# A nanobody against molybdenum cofactor biosynthesis protein D

A surface that mixes small nonpolar residues, exposed backbone and charged side chains poses a problem of balance: a binder must fit closely while compensating for the water it strips from polar groups. Molybdenum cofactor biosynthesis protein D from Methanomicrobiales presented such a surface to a 119-residue nanobody. All structures and binding effects described here were computed, not measured.

Target sequence: MQIRVRAFARLREAIGGDLTLEVPRGATMAGLLAAVGEVSGEAHKALFGKNGELQGYVILMHNGRRVRRAEVETLALADGDEVALFPPVAGG

Starting nanobody: EVQLVESGGGLVQPGGSLTLSCAASGFTIRNAILAWYRQAPGKKRELVAGIGINGDTDYMDSVKGRFTISRDNAKNSVYLQMNSLRAEDTAVYYCAAFANTGLGERLYWGQGTLVTVSS

Predicted starting complex, target first:
Amino acid sequence: MQIRVRAFARLREAIGGDLTLEVPRGATMAGLLAAVGEVSGEAHKALFGKNGELQGYVILMHNGRRVRRAEVETLALADGDEVALFPPVAGG
Amino acid sequence: EVQLVESGGGLVQPGGSLTLSCAASGFTIRNAILAWYRQAPGKKRELVAGIGINGDTDYMDSVKGRFTISRDNAKNSVYLQMNSLRAEDTAVYYCAAFANTGLGERLYWGQGTLVTVSS
Repeated sequence: MQIRVRAFARLREAIGGDLTLEVPRGATMAGLLAAVGEVSGEAHKALFGKNGELQGYVILMHNGRRVRRAEVETLALADGDEVALFPPVAGG
Repeated sequence: EVQLVESGGGLVQPGGSLTLSCAASGFTIRNAILAWYRQAPGKKRELVAGIGINGDTDYMDSVKGRFTISRDNAKNSVYLQMNSLRAEDTAVYYCAAFANTGLGERLYWGQGTLVTVSS
């Protein structure tokens, strides 16, 4: 199945903009994020910390709806879904 | 500790057959989604076939009817039977696992095995 991934702001530069990723049927948001992190070393560092955990500052949207961190491991994706990745707006 | 090791690649004539094998170690595949991807020179890596925890399979259109993915949980292995091979099937084939080894779901890759179909 194909998932559209849109990255914004600083994440866009690290991930290389908008991507279409192919993942097997049944993949979750966690599996998709792992696949995005394999695009490059820069993408991996932007999404994951040293322990392999998703960076706490990444905001996740699935088809326009915010995904909570507790849902990441269980949220099943469907063909044609859109996932958006945001950093927090830098609050200075 | 987690490893996926592909084997079975090689040179084959058009119309021939190959079986790719992928042996997993460091985790059990029983609760993993498994897949084969391939990457030809100058092209993006593409999903060839996937097999779910319940054995449900999915294939890219160009390989349907020619390729069969299977899993053997007892041998901790996943396979790709490739029949009626064509020149456009030439690529490095990668085994992939979407698995939770206690650290949340992760994507693991093998190092790849080269399949060359030469007329």

Residues are numbered sequentially along each chain, not by an antibody scheme. In the starting model, the binder's I33, A35, L47 and F98 gathered around the target segment from E22 to G26, while its Y37 and L47 hydrogen-bonded to target E22. The binder's third hypervariable loop, CDR3, reached across a target helix toward G52 and E73.

## Around the target's P24 and E73

The first design swapped N to H at position 100, a CDR3 residue that grazed target E73. The predicted effect was to leave binding about as it was. Histidine made the same marginal contact, apparently offering nothing new, and binder R106 lost its hydrogen bond to the backbone of target G52. The swap was not kept.

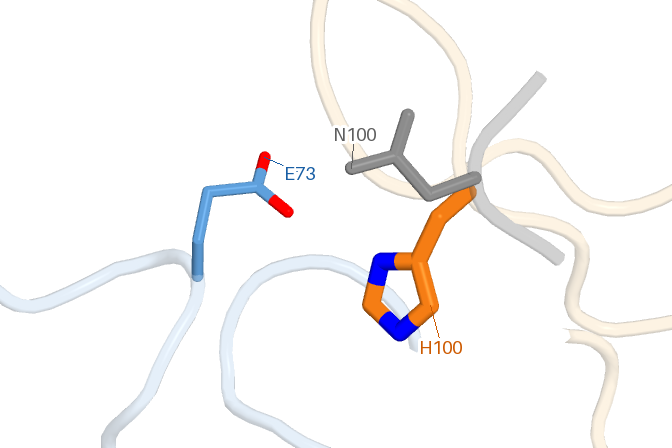
N to H at position 100 is shown near target E73, with the old side chain gray, the new one orange and target residues blue. Throughout, dashed lines are the polar contacts of just the one model drawn; the text goes by what most predictions agree on, which may be fewer bonds.

The next design combined G to D at binder position 52 with A to G at position 99, neither of which had steady contact with the target. When the pair was modeled, the complex was destabilized, and no reliable pose emerged. Lost contacts could not explain this, although removing one glycine and adding another may have altered the shapes of the loops.

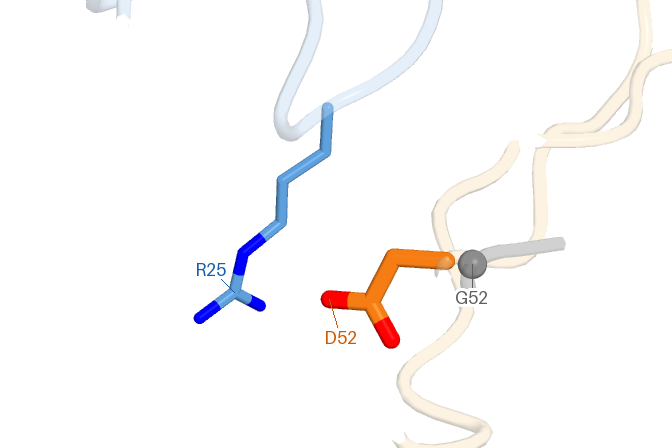
G to D at binder position 52 is shown near target R25.

D to T at position 58 came with F to N at position 98. The aspartate had brushed target M1, and the phenylalanine had rested on V23, P24 and G31. Introduced into the starting design, the swaps produced a predicted loss in binding and left the pose uncertain. A small amide would plausibly cover that nonpolar patch poorly, but neither swap was tested alone.

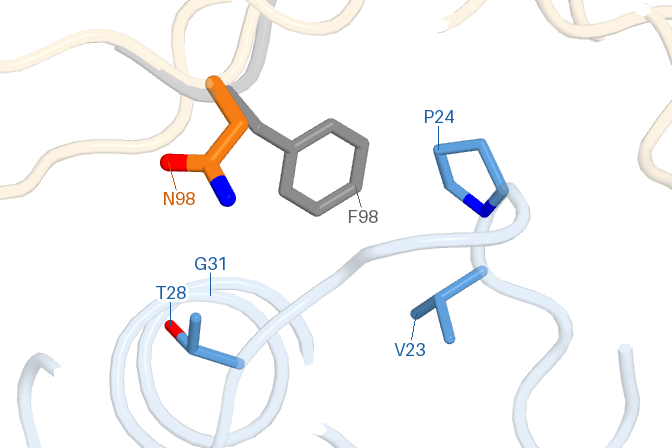
F to N at position 98 is laid onto the earlier pose beside target V23, P24, T28 and G31.

Another design swapped D to S at position 56 and E to H at position 105. D56 had grazed target R25, while E105 had touched G31 and hydrogen-bonded to T28 and, through backbone, to the like-charged E73. The predicted verdict was no gain, no loss, and the starting design stayed. S56 had no steady contact, H105 lay against target A30 and E73 with a hydrogen bond to the latter, and binder L107 reached E38. Any relief of repulsion may have been offset by lost bonds, including that from binder R106 to target G52.

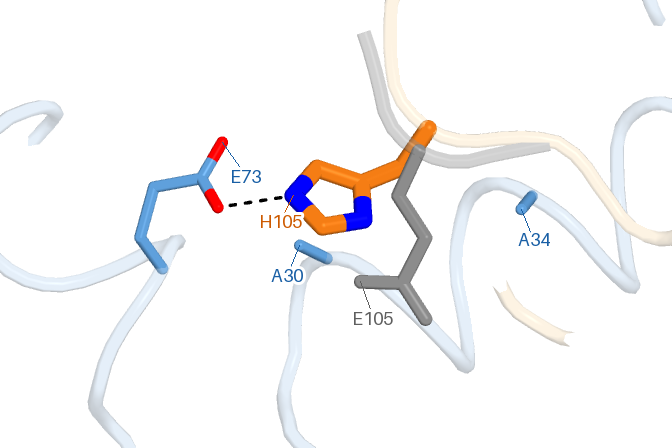
E to H at position 105 is shown with target A30, A34 and E73, with the old binder laid onto the new pose.

N to D at position 54 changed a CDR2 residue with no steady partner on the target. Carrying it, the binder was predicted to bind like the best design so far, and it was set aside. The aspartate also stayed clear of the target, which probably made its charge tolerable. Binder R106 again lost its bond to target G52, at no evident cost.

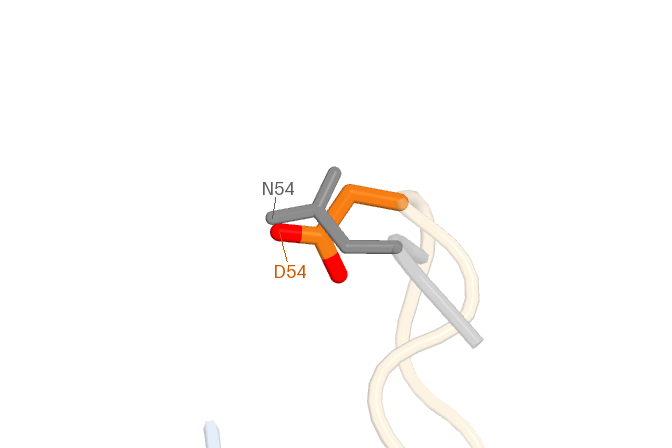
N to D at position 54 is shown with no target residue close enough to draw.

D to Y at position 58 was paired with F to L at position 98, replacing the residue that brushed target M1 and the ring over V23, P24 and G31. What the pair did to predicted binding was weaken it. No dependable pose was found. Leucine may have lacked the breadth of the aromatic ring, though the bulky tyrosine could also have been responsible.

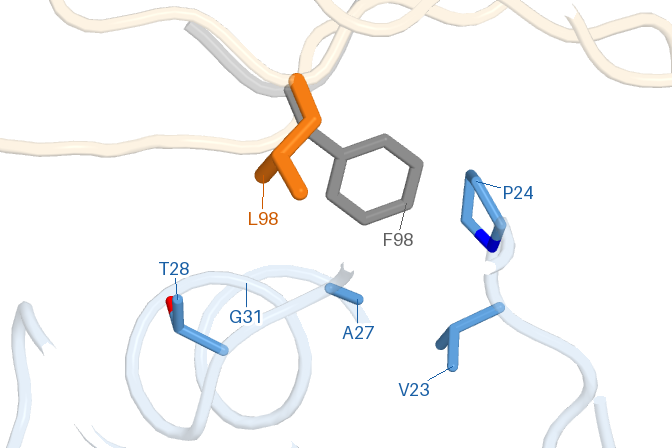
F to L at position 98 is shown with target V23, P24, A27, T28 and G31.

G to K at binder position 50 replaced a CDR2 glycine that lightly touched target P24. When this swap was modeled, the complex was destabilized and its arrangement became uncertain. There was probably too little room for a long, charged side chain so near the target loop.

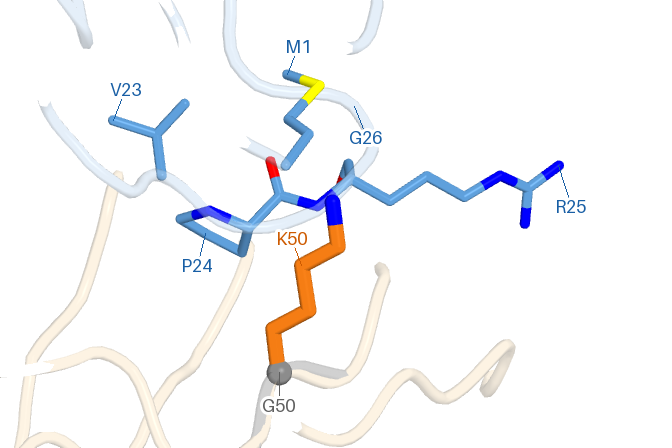
G to K at binder position 50 is laid onto the earlier pose beside target M1 and V23 to G26.

## CDR3 along the target's helix and loops

Still working from the starting sequence, a design swapped G to R at position 104 and R to K at position 106. G104 had skimmed target E73, and R106 had lain against target G52, bonding to its backbone. Together the swaps produced a predicted gain in binding, making this the best design so far.

R104 now rested on target N51 and hydrogen-bonded to the backbone of K50 and N51. K106 lay against target A30 and formed a salt bridge with E73, while binder E105 gave up its contacts with T28, G31 and E73. The pair seemed to divide the work, with arginine supplying donors to exposed backbone and lysine answering an acidic side chain.

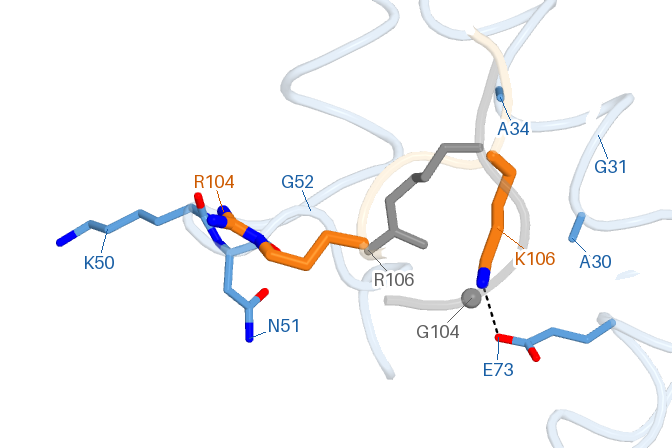
G to R at position 104 and R to K at position 106 are shown with target residues including A30, K50, N51, G52 and E73.

On this new background, L to E at position 107 changed a residue lying against target A34 and A35. The variant was dropped, with far worse predicted binding and no trustworthy pose. The methyl groups of two alanines would offer a carboxylate nothing in return for its lost water, a likely reason for the penalty.

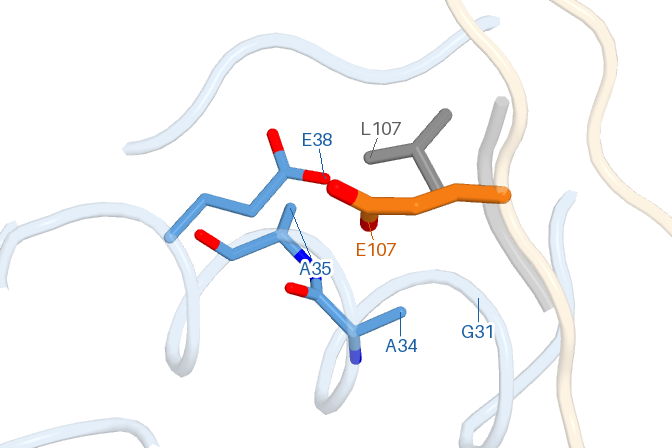
L to E at position 107 is laid onto the earlier pose beside target G31, A34, A35 and E38.

## The nonpolar center and its polar flanks

A to G at binder position 35 was combined with F to I at position 98. Both old residues had touched target P24, and F98 had also covered V23 and G31. Carrying these swaps, the binder was predicted to bind far worse than the best design so far and could not be placed reliably. Trimming two side chains around the same proline may have loosened the fit.

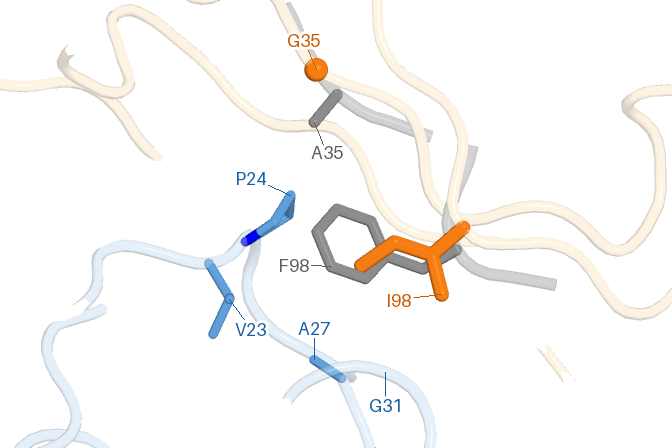
F to I at position 98 and A to G at position 35 are shown with target V23, P24, A27 and G31.

R to G at position 104 removed the arginine that bonded to the backbone of target K50 and N51, leaving K106 in place. Its effect was to weaken predicted binding. Glycine only grazed target E73, binder E105 recovered its earlier contacts, and K106 lost its salt bridge. This single swap showed that R104 contributed in the model, perhaps by positioning the loop as well as through its own bonds.

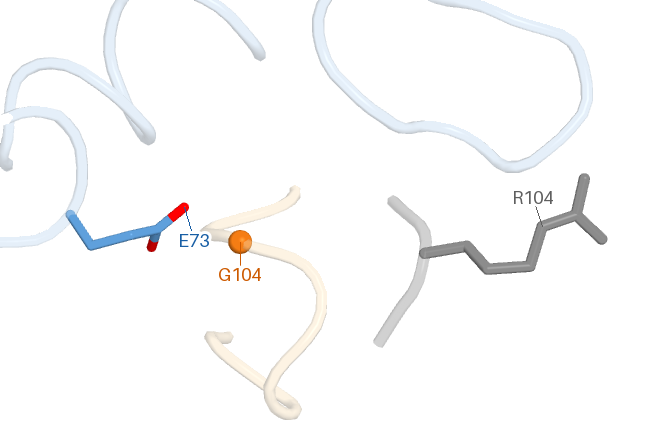
R to G at position 104 is shown near target E73, with the old binder laid onto the new pose.

D to Y at position 58 was next joined by N to R at position 100. D58 by now rested against target R25, and N100 lightly touched T28 and E73. When the pair was modeled, the complex was strongly destabilized, with no credible pose. Losing an acid beside target R25 or crowding CDR3 with arginine could each have contributed.

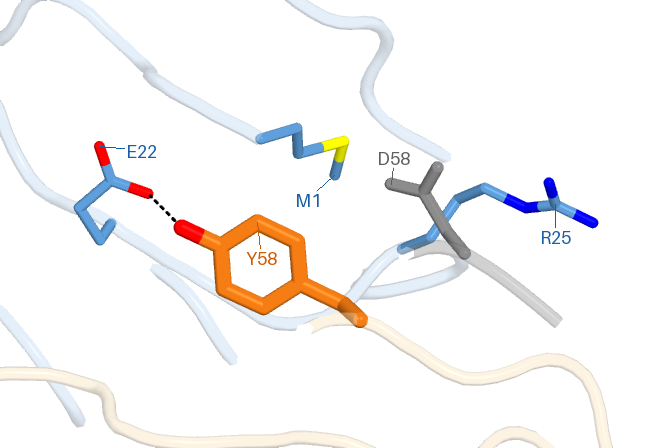
D to Y at position 58 is shown with target M1, E22 and R25.

Another design combined R to G at position 104 with K to Q at position 106. The arginine had engaged target K50 and N51, and the lysine A30 and E73. Introduced into the best design so far, the swaps produced a predicted loss in binding. G104 merely brushed target E73, and Q106 brushed A34 and G52. Binder E105 regained its original contacts, which apparently could not replace those of the two basic residues.

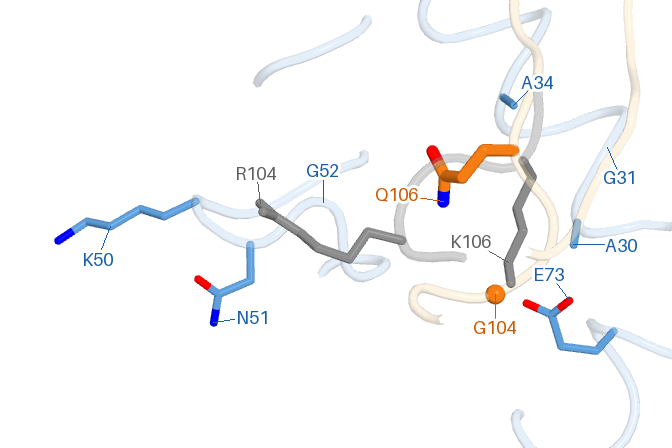
R to G at position 104 and K to Q at position 106 are shown with target residues including A34, K50, N51, G52 and E73.

D to E at position 58, beside target R25, accompanied F to L at position 98, over V23, P24 and G31. This variant was discarded, with far worse predicted binding and an unresolved pose. One swap preserved charge and the other nonpolar character, suggesting that size or shape mattered at one or both positions.

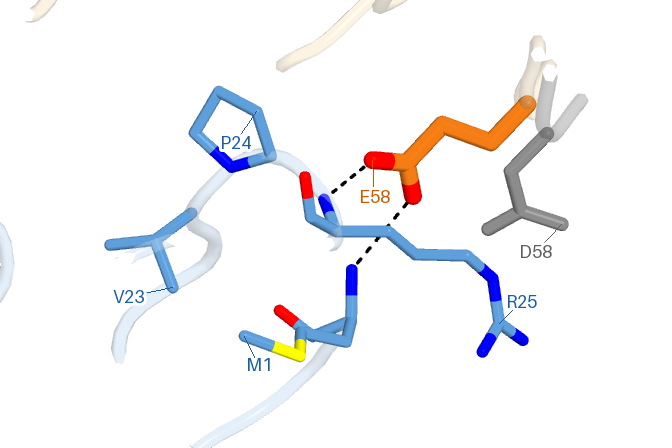
D to E at position 58 is shown with target M1, V23, P24 and R25.

A to W at binder position 35 came with E to T at position 105. The alanine had sat against target P24, and the glutamate now only skimmed H44. Carrying both swaps, the binder was expected to bind far worse than the best design so far, and no convincing pose was obtained. Tryptophan probably overfilled the space beside P24, though a cost from threonine could not be excluded.

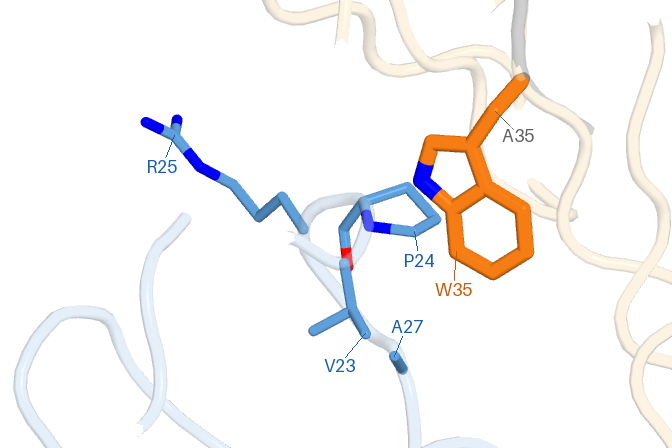
A to W at binder position 35 is laid onto the earlier pose beside target V23, P24, R25 and A27.

## CDR3 between the target's A30 and E53

I to V at position 29 was paired with E to V at position 105. I29 had no steady target contact, and E105 had only its glancing one with H44. What these swaps did to predicted binding was strengthen it, and both were carried forward.

V29 remained out of contact, while V105 settled on target A30 and made a backbone hydrogen bond to E73. Binder L47, L103 and R104 gained contacts with target P24, E53 and F48, respectively. In exchange, binder A35 left P24, R104 lost its bond to K50, and K106 lost its salt bridge. A compact, uncharged residue plausibly suited the space near target A30 and E73, but its share could not be separated from that of V29.

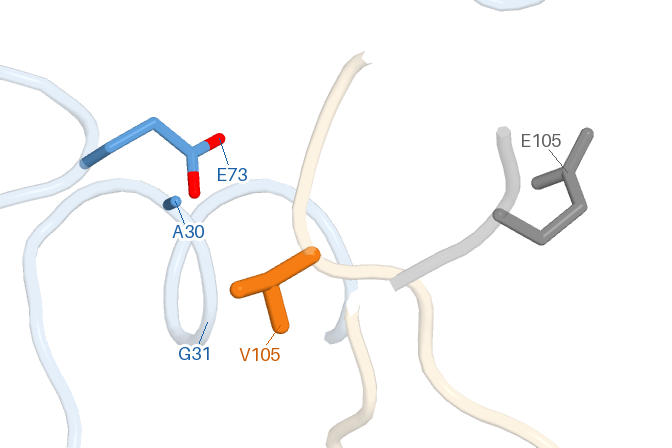
E to V at position 105 is shown with target A30, G31 and E73, with the old binder laid onto the new pose.

L to P at position 103 changed the residue now resting on target E53. When it was modeled, the complex was stabilized, and this became the best design so far. Proline lay against both G52 and E53 of the target. Its ring restricts the backbone and may have held CDR3 in a shape that matched this loop.

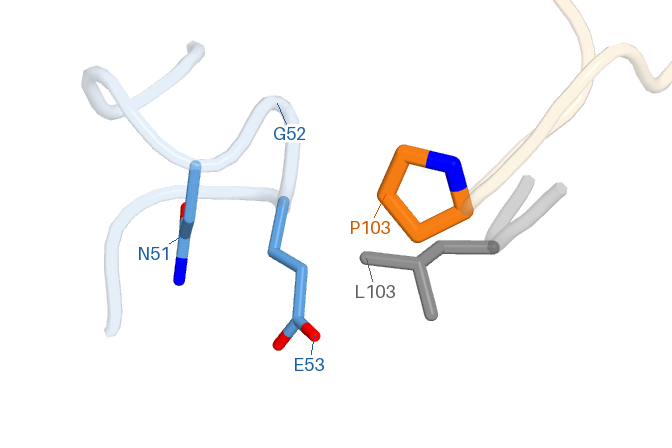
L to P at position 103 is shown with target N51, G52 and E53.

R to G at position 104 was then combined with V to F at position 105. R104 had lain on target F48 and bonded to the backbone of G52, and V105 had touched A30. Introduced together, the swaps produced a large predicted loss in binding, without a reliable pose. Removing arginine had been costly before, and phenylalanine may have added crowding.

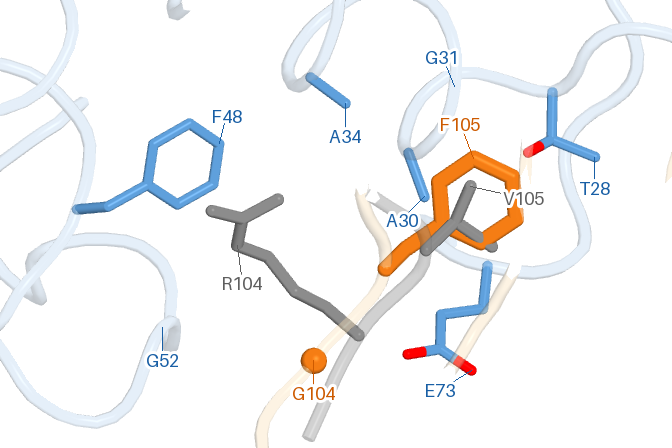
R to G at position 104 and V to F at position 105 are shown with target residues including A30, F48, G52 and E73.

## The whole interface

The best design overall carried I to V at position 29, L to P at position 103, G to R at position 104, E to V at position 105 and R to K at position 106. It was predicted to bind far better than the starting nanobody, with a confidently modeled interface.

Final sequence: EVQLVESGGGLVQPGGSLTLSCAASGFTVRNAILAWYRQAPGKKRELVAGIGINGDTDYMDSVKGRFTISRDNAKNSVYLQMNSLRAEDTAVYYCAAFANTGPRVKLYWGQGTLVTVSS

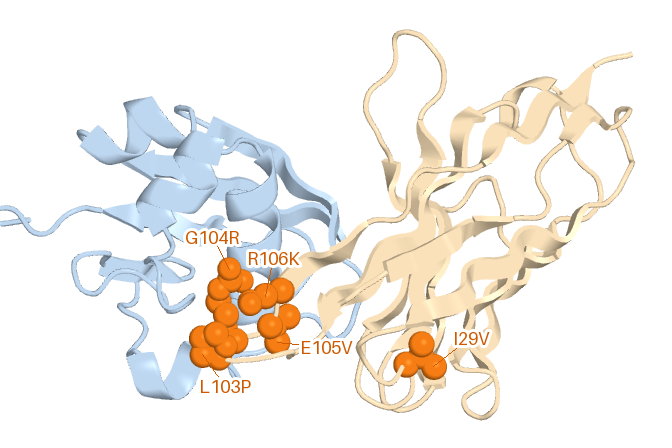
The final complex is shown with the target pale blue, the binder pale orange and the side chains that differ from the start as orange spheres.

The predictions favored a close nonpolar fit around target V23 and P24, supplied by binder I33, L47 and an aromatic F98. Beside it, Y37 and L47 hydrogen-bonded to target E22, and D58 formed a salt bridge with R25. Positions 33, 37 and 47 were never varied. Every design that changed D58 or F98 fared worse, although always with a second swap present.

In CDR3, the predictions favored proline at 103 against target G52 and E53, arginine at 104 against F48 and the loop backbone, and leucine at 107 on the helix at A34, A35 and E38. Single swaps supported each of these. Valine at 105, on target A30, was favored as part of a pair, whereas the salt bridge from K106 appeared dispensable. The models argued against a long, charged residue at binder position 50, an acid at 107 and glycine at 104, and more tentatively against shrinking F98, resizing A35 or placing phenylalanine at 105.